# Mutating a nanobody against a CheW-like domain-containing protein

The surface covered by the starting nanobody lies mainly on the helical C-terminal stretch of a CheW-like domain-containing protein from Nitrosococcus, and extends to nearby loops and the N-terminus. The target sequence may be one domain of the protein. All structures and binding changes described here are computed predictions, not experimental observations.

Target sequence: MSPDSIAMTSLRRLIGYQVQHQGIPCQIVEVLEEGPVLVLQEIACNRVIQPDQFGKARRWVPQILEIRVRGSSGQLTPGFLDLGVVQFLLP

Starting nanobody: QVQLVESGGGLVQAGGSLRLSCAASESISSIVVMGWFRQAPGPEREFVATIYWSNDRTYYRNSVKGRFTISRDNAKNTVYLQMNNMKPEDTAVYYCAALLLHDSRTGDDYFYWGQGTQVTVSS

Here is the predicted structure of the unmutated complex.
């Protein structure tokens, strides 16, 4: 039997999960095969749209973040581990 | 090869407490995450709690927050689950699980499961 490892199919199951990144709530929105890389999007909450200096409303644009799952040596990165989602990869 | 050994299961009355232990074999060089899952009669095994070795962060299933506490002993490669104010819905086989870094040179990491320990909460 092949050893259990973190596979792309398992990582894709994380799409939709809400996580904290440096204290900021984000959602995992995509997994890029090269890397692999988790793509996170900042979740807007309790944001007040304020007018600019000309009185027009400005749209808040969520920040997109990329978190590599593995480093150059194949080790799981601290950025990935800090998301606290490994328990959802277990079959 | 690698073995996870659970202990501490048994029968408890509702409102009571149990403490589970899970030790990883001494042949393991690196623990990344350890934790607990449980399975009641039925097909689904559900997450209960995990603890991350690098930063001591803990994560819990919502239904056990405030009642269960996961902790570790680094010297013994052991994780504990303190289960308080237990309810009949906590009745399940509890499985220790671990993500272990088996060979640091290749970066290989593996998921391991224990054999399970029965926890029964009488109403």
């Amino acid at each position: 039997m092949s050893p259990d490892s973190i596979a792309m199919t398992s990582l894709r199951r994380l799409i939709g999960y809400q996580v904290q990144h440096q204290g900021i709530p984000c959602q995992i929105v995509e997994v890029l095969e090269e890397g692999p890389v988790l793509v996170l999007q900042e979740i807007a909450c309790n944001r007040v749209i304020q007018p600019d200096q000309f009185g027009k409303a400005r749209r808040w644009v969520p920040q997109i973040l990329e978190i590599r799952v593995r480093g150059s040596s194949g080790q799981l990165t601290p950025g990935f581990l800090d998301l606290g989602v490994v328990q959802f990869l277990l079959p | 090869q690698v073995q996870l050994v659970e202990s501490g299961g048994g029968l408890v009355q509702a409102g009571g407490s149990l403490r589970l232990s899970c030790a990883a074999s001494e042949s393991i060089s690196s623990i990344v995450v350890m934790g607990w899952f449980r399975q009641a009669p039925g097909p689904e095994r559900e997450f209960v709690a995990t603890i991350y070795w690098s930063n001591d962060r803990t994560y819990y299933r919502n239904s056990v927050k405030g009642r269960f506490t996961i902790s570790r002993d680094n010297a013994k490669n052991t994780v504990y689950l303190q289960m308080n104010n237990m309810k009949p819905e906590d009745t399940a086989v509890y499985y220790c699980a671990a993500l272990l870094l088996h060979d640091s040179r290749t970066g290989d990491d593996y998921f391991y499961w224990g054999q399970g320990t029965q926890v029964t909460v009488s109403s």

Numbering runs sequentially along each chain, without an antibody scheme. Initially, the binder's CDR2 meets target residues Leu81 to Gln87, its CDR3 reaches the N-terminus, Arg70, Val86 and Leu90, and its framework rests on Gln87 and Leu90. Each variant is built on the running best and compared with it.

## 1. F111T

F111T scores far below the starting design, which remains the running best. In CDR3, Phe111 packs against target Asp4, Ile6, Val86 and Leu90. The variant has no reliable pose, probably because the small, polar threonine cannot span this largely hydrophobic patch.

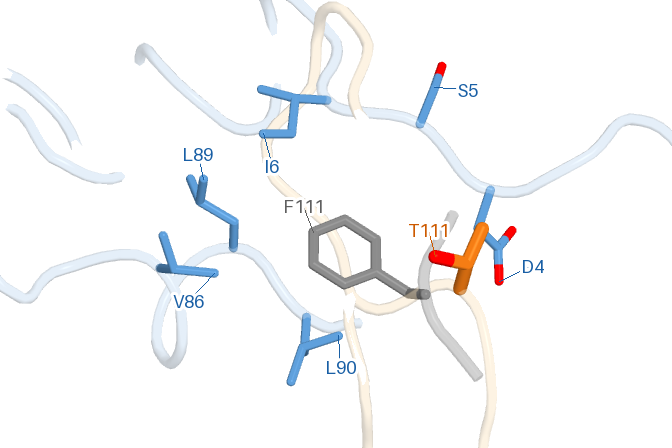
F111T laid onto the earlier pose near target Ile6, Val86 and Leu90, with the old side chain gray, the new one orange and target residues blue. Only one of the repeated predictions is pictured each time, with dashes for its possible hydrogen bonds; the text follows the consensus of the predictions, so the two can differ.

## 2. Y110E

Y110E is predicted to be helpful and becomes the running best. The CDR3 tyrosine rests on target Pro3, whereas glutamate only grazes target Ser5. The ring appears dispensable, but these contacts do not explain the gain.

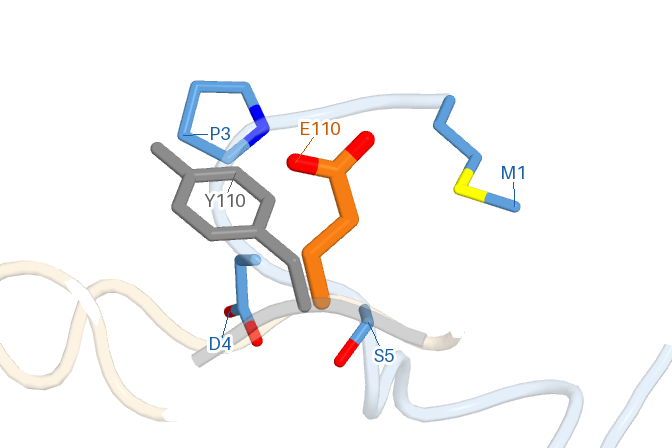
Y110E near target Pro3, Asp4 and Ser5.

## 3. R105N + D108E

R105N + D108E scores below the running best and is dropped. In CDR3, Arg105 only brushes target Ser73, while Asn105 and both acids at 108 lack persistent contacts. So small a difference leaves the decline unexplained.

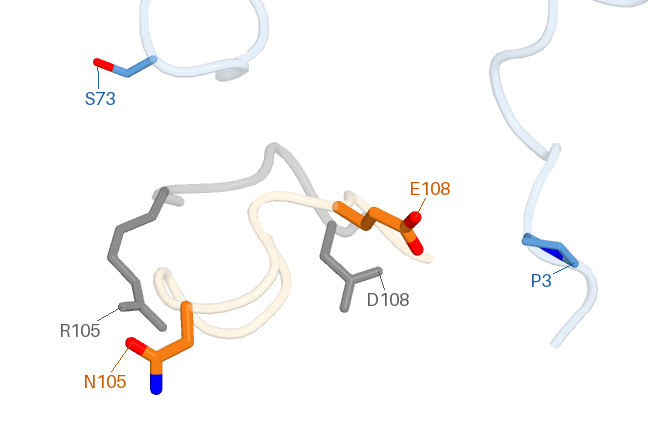
R105N + D108E near target Pro3 and Ser73.

## 4. L99V + R105A

L99V + R105A is predicted to be very harmful and is discarded. No dependable pose emerges. The binder's Leu99 packs against target Val86, which the shorter valine may struggle to reach, although the loss of Arg105 could also contribute.

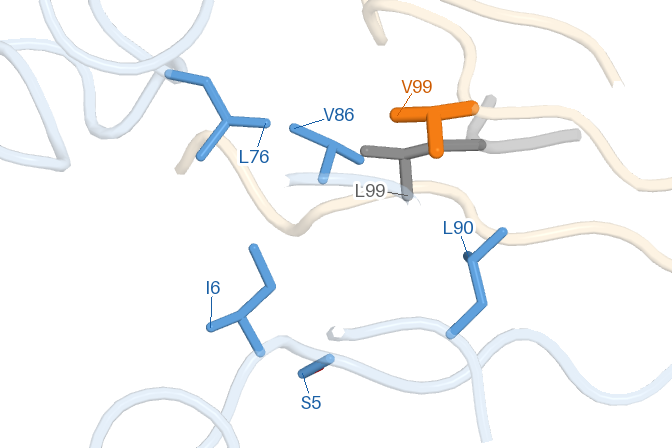
L99V near target Leu76, Val86 and Leu90.

## 5. Y59V + G107H

Y59V + G107H scores far below the running best and is rejected. In CDR2, Tyr59 covers target Gly84 and hydrogen-bonds to the Asp82 backbone; in CDR3, the Gly107 backbone bonds to target Arg70. The variant's placement is uncertain, and either losing the ring or crowding the loop could be responsible.

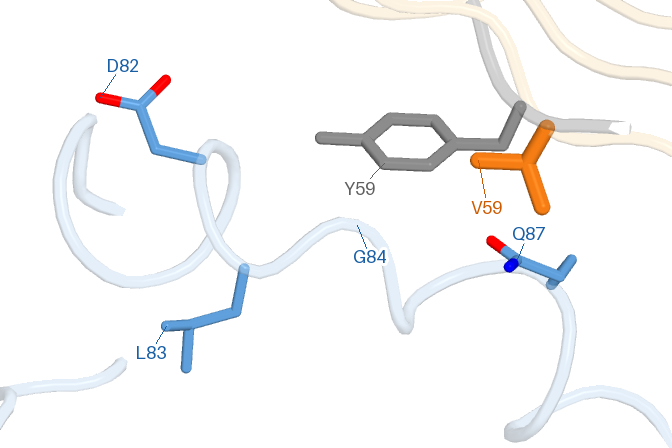
Y59V near target Asp82, Gly84 and Gln87.

## 6. S54G + G107S + F111G

S54G + G107S + F111G is predicted to be very harmful and is not kept. The binder's Ser54 has no lasting contact, but Gly107 bonds to target Arg70 and Phe111 now touches target Ser5, Ile6, Val86, Leu89 and Leu90. No credible pose results. Given the first variant, losing the phenylalanine is a likely contributor.

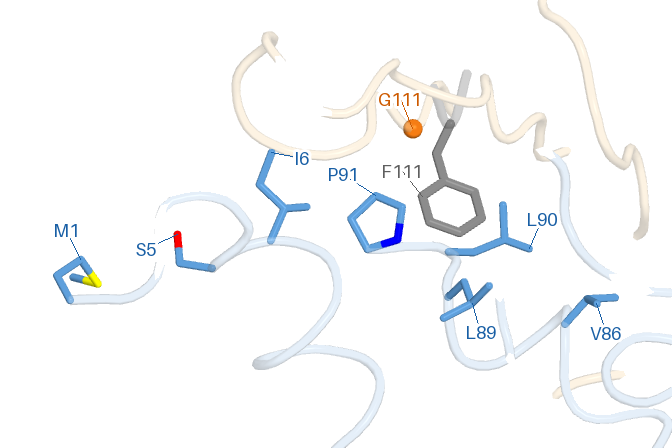
F111G near target Ile6, Val86, Leu89 and Leu90.

## 7. R57K + R105S + D108E

With R57K + R105S + D108E, the design scores below the running best, which stands. Lysine fails to reproduce the hydrogen bond from CDR2 Arg57 to the target Asp82 backbone, and the binder's Gly107 loses its bond to target Arg70. Ser105 and Glu108 supply no stable contact in compensation.

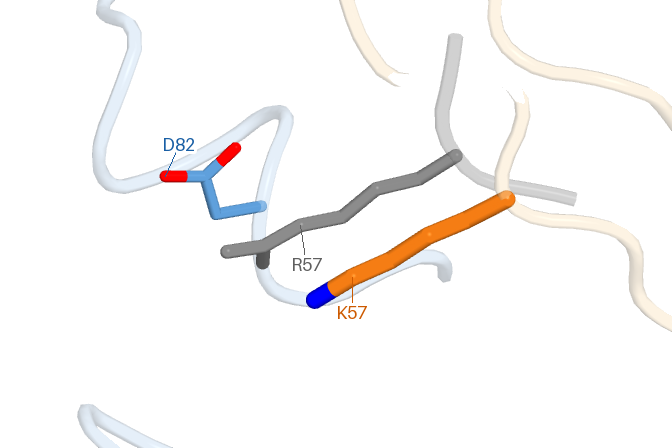
R57K near target Asp82.

## 8. E110N

E110N scores far below the running best, so glutamate stays. Asparagine grazes target Asp4 instead of Ser5. Elsewhere, the binder's His102 gains contact with target Gly74 and Gln75, while Phe111 loses target Leu89. Since glutamate outperforms both neutral residues tried here, its charge may matter, though no direct contact shows why.

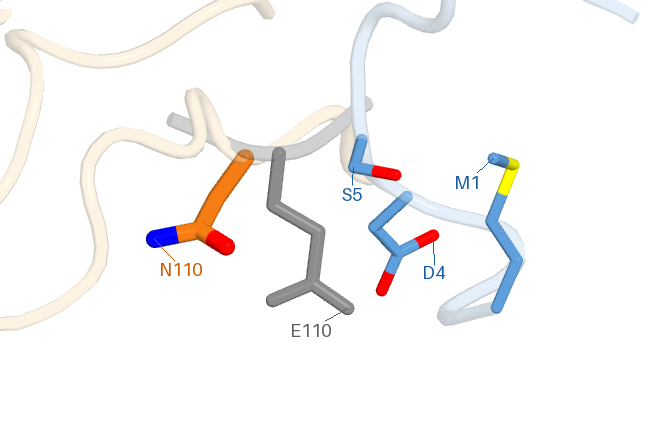
E110N near target Asp4 and Ser5.

## 9. Y52K + R57F

Y52K + R57F is predicted to be severely harmful and is set aside. In CDR2, Tyr52 packs against target Leu81, Gly84 and Val86, and hydrogen-bonds to Gln87 and the backbone of Val85 and Val86. Lysine is unlikely to replace this network, and Phe57 cannot make arginine's bond to target Asp82. The variant finds no convincing pose.

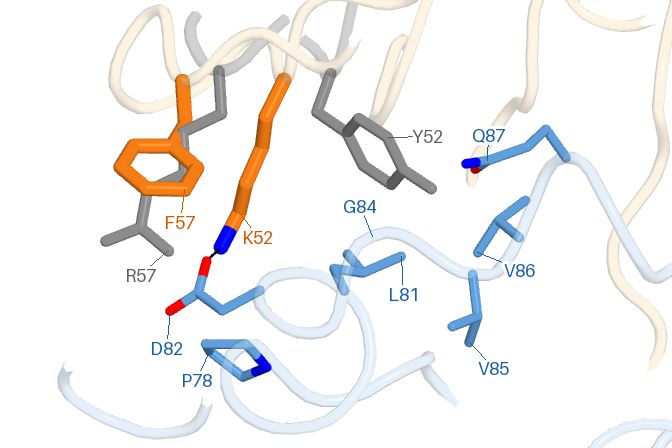
Y52K + R57F near target Leu81, Asp82, Val86 and Gln87.

## 10. R57P + Y59L + F111G

R57P + Y59L + F111G scores far below the running best and is abandoned. It removes two CDR2 side chains that bond to the target Asp82 backbone, along with the ring covering target Val86 and Leu90. The pose is unresolved, and the blame cannot be apportioned.

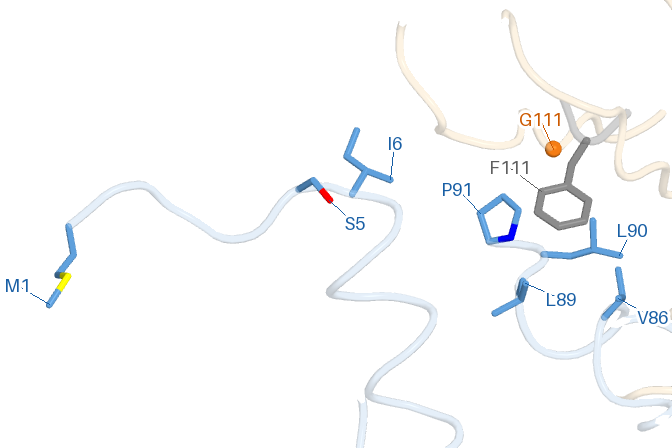
F111G beside target Ile6, Val86 and Leu90.

## 11. R105S + D108E + D109P

R105S + D108E + D109P is predicted to be very harmful and is not retained. In CDR3, Asp109 hydrogen-bonds to target Ser5 and forms a salt bridge with Arg70; proline does neither. Glu108 takes over the bridge and bonds to the target Ile6 backbone, but the binder's Thr50 and Gly107 lose their bonds to target Gln87 and Arg70, respectively. Relocating the acid apparently cannot offset these losses.

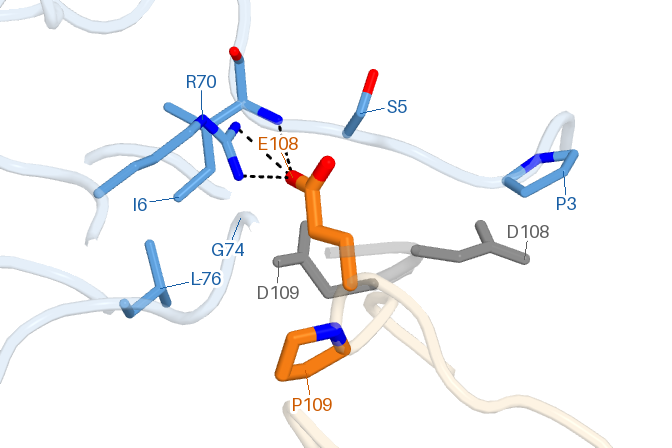
D108E + D109P near target Ser5, Ile6 and Arg70.

## 12. W53S + S54R + L101D

W53S + S54R + L101D scores above the running best and replaces it. None of the original residues holds a steady contact, nor does Ser53. In CDR2, Arg54 now lies against target Pro78 and forms a salt bridge with Asp82. In CDR3, Asp101 packs against target Gln75 and Leu76 and bonds to the latter's backbone. Together these additions plausibly outweigh the binder's Arg57 losing target Asp82 and Phe111 losing target Leu89.

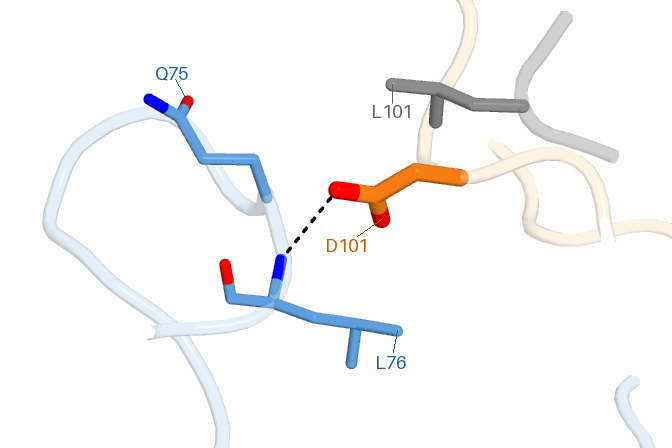
L101D near target Gln75 and Leu76.

## 13. R105S

R105S is predicted to be harmless, but offers no gain and is not adopted. Neither side chain engages the target consistently, suggesting a tolerant position. The binder's Phe111 loses contact with target Val86 without evident cost.

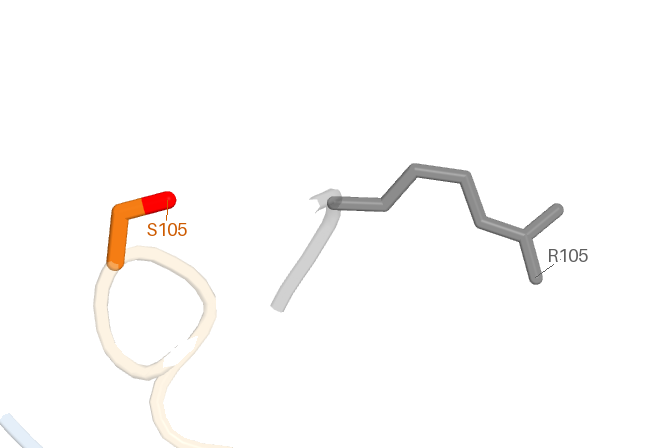
R105S with the old binder laid onto the new pose and no target residue close enough to draw.

## 14. R54L + Y59F

R54L + Y59F scores below the running best and is dropped. Phe59 still covers target Gly84, and Leu54 touches target Pro78 and Asp82 but cannot form a salt bridge. The binder's Arg57 takes up that bridge while Asn55 loses its bond to Asp82. This rearrangement may suit the acid less well, though the missing tyrosine hydroxyl could also matter.

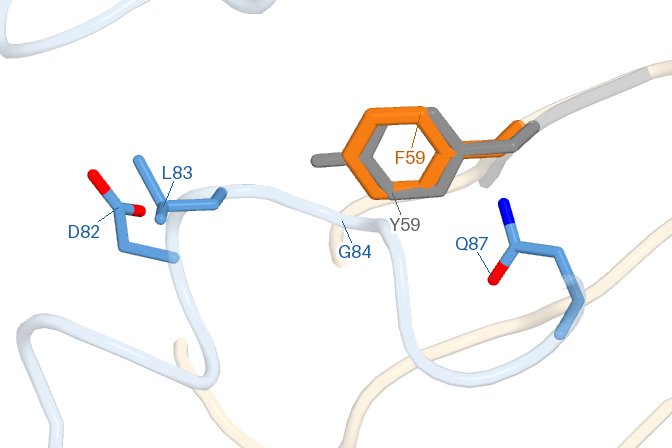
Y59F near target Asp82 and Gly84.

## 15. D101I + D109V

D101I + D109V is predicted to be harmful and is rejected. Ile101 abandons target Gln75 and Leu76. Val109 packs against Leu76 and removes an acid from near target Asp4, but forfeits the Arg70 salt bridge. New packing elsewhere, on target Leu81 and Phe88, seems insufficient to repay the lost polar contacts.

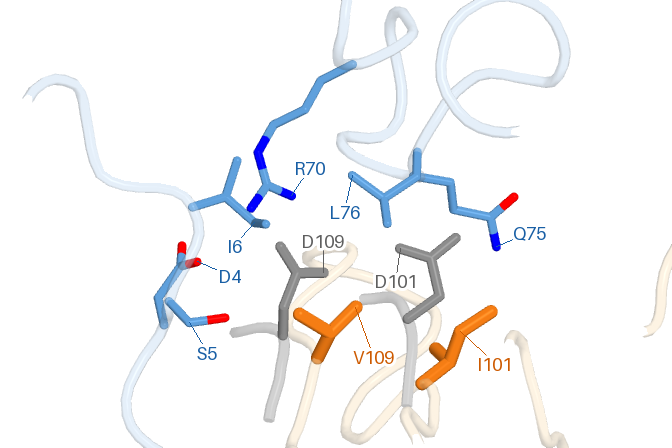
D101I + D109V near target Arg70, Gln75 and Leu76.

## 16. D56G + H102R + R105S

D56G + H102R + R105S scores level with the running best, which is retained. In CDR3, His102 bonds to the target Ser73 backbone and touches Gly74 and Gln75. Arginine keeps only Gly74 and approaches the like-charged target Arg70, a cost perhaps balanced by new packing of the binder's Leu99 on target Leu76. Binder positions 56 and 105 remain without steady contacts.

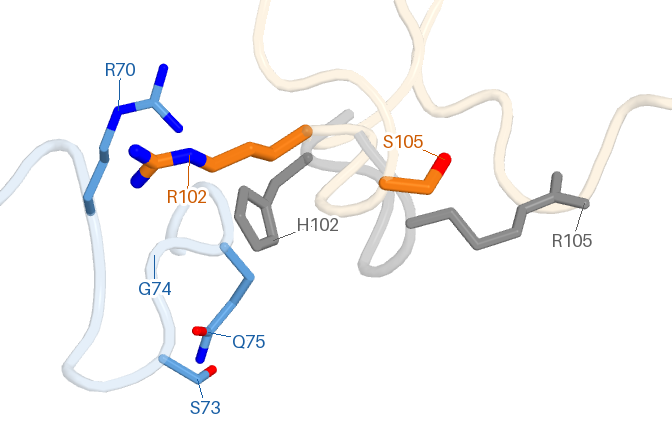
H102R + R105S near target Arg70, Ser73, Gly74 and Gln75.

## 17. R54N + Y59T

R54N + Y59T scores far below the running best and is discarded. Asn54 offers target Asp82 a hydrogen bond in place of a salt bridge and leaves Pro78. Thr59 only skims target Gly84 and Gln87, and the binder's Thr50 loses its bond to Gln87. The steeper decline than with R54L + Y59F is consistent with a preference for a ring at 59, though neither variant isolates it.

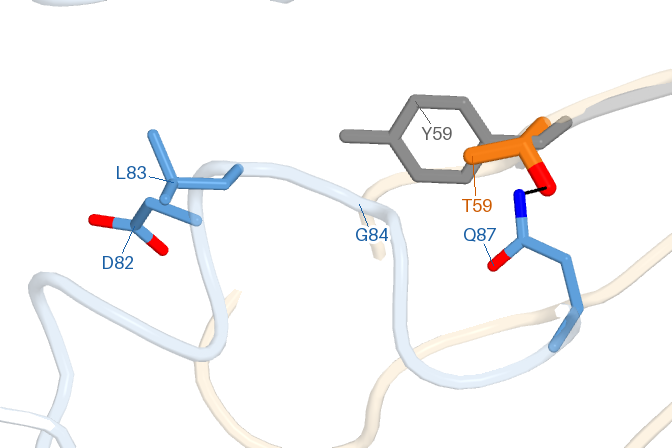
Y59T near target Gly84 and Gln87.

## 18. T50H + Y59Q + D101M

T50H + Y59Q + D101M is predicted to be very harmful and is not carried forward. It replaces the binder's partners for target Gln87, Gly84 and Leu76, respectively, and yields no trustworthy pose. Histidine may be too bulky where threonine fits against Gln87, but any of the three could contribute.

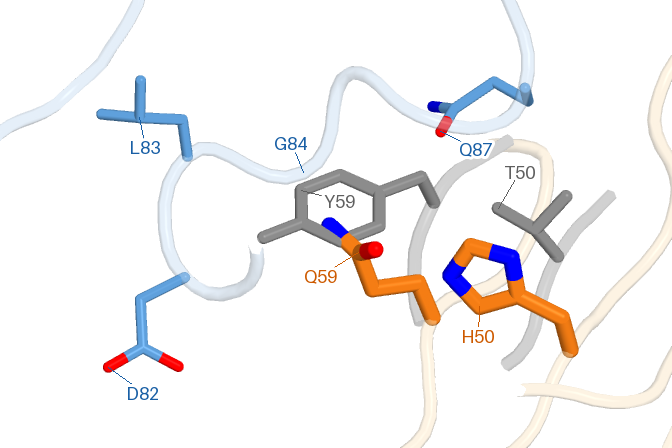
T50H + Y59Q near target Gly84 and Gln87.

## 19. V32I + L100I

V32I + L100I scores above the running best and is adopted. In CDR1, the larger Ile32 keeps valine's contact with target Leu81, perhaps fitting more snugly; position 100 in CDR3 has no steady contact before or after. The binder's Arg54 replaces Tyr52 against Leu81, Phe47 gains target Phe88, and Asp109 bonds to target Ser5, while Asp101 loses its bond to target Leu76. The gain cannot be assigned to either mutation alone.

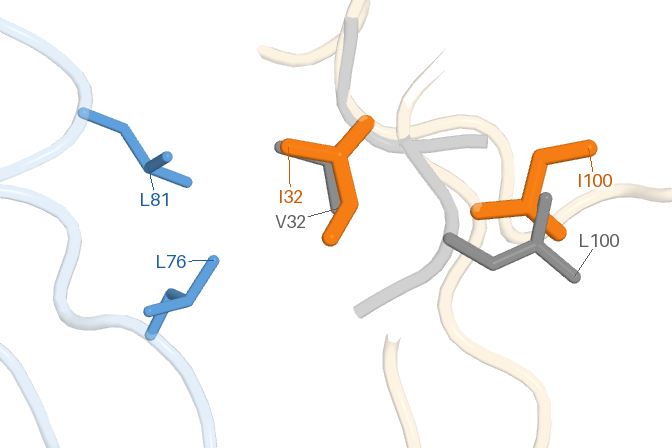
V32I + L100I near target Leu76 and Leu81.

## What the predictions favor

The best design overall carries V32I + W53S + S54R + L100I + L101D + Y110E. It scores far above the start, and its predicted interface is confident.

Final nanobody: QVQLVESGGGLVQAGGSLRLSCAASESISSIIVMGWFRQAPGPEREFVATIYSRNDRTYYRNSVKGRFTISRDNAKNTVYLQMNNMKPEDTAVYYCAALIDHDSRTGDDEFYWGQGTQVTVSS

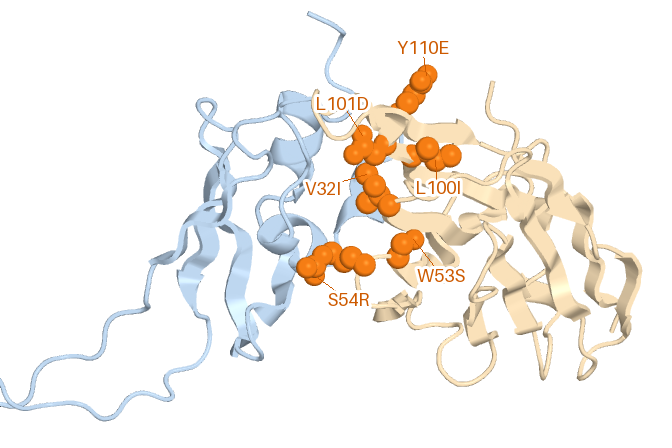
The final complex, with the target pale blue, the binder pale orange and side chains that differ from the start as orange spheres.

The predictions favor hydrophobic cover for target Leu81, Val86, Leu89 and Leu90, supplied by the binder's Ile32, Val33, Leu99 and Phe111, with framework Phe37, Phe47 and Trp113 alongside. They favor the binder's Thr50 and Tyr52 as hydrogen-bonding partners for target Gln87, and a ring at binder position 59 over target Gly84. Around this core, complementary charges appear useful: the binder's Arg54 faces target Asp82, and its Asp109 faces target Arg70. Glutamate is preferred at binder position 110 despite little contact, while 105 tolerates serine.

The clearest changes to avoid, each tested alone, are F111T and E110N. Combined mutations also caution against shortening the binder's Leu99, removing the rings at 52 and 59, or giving up the charges at 54 and 109.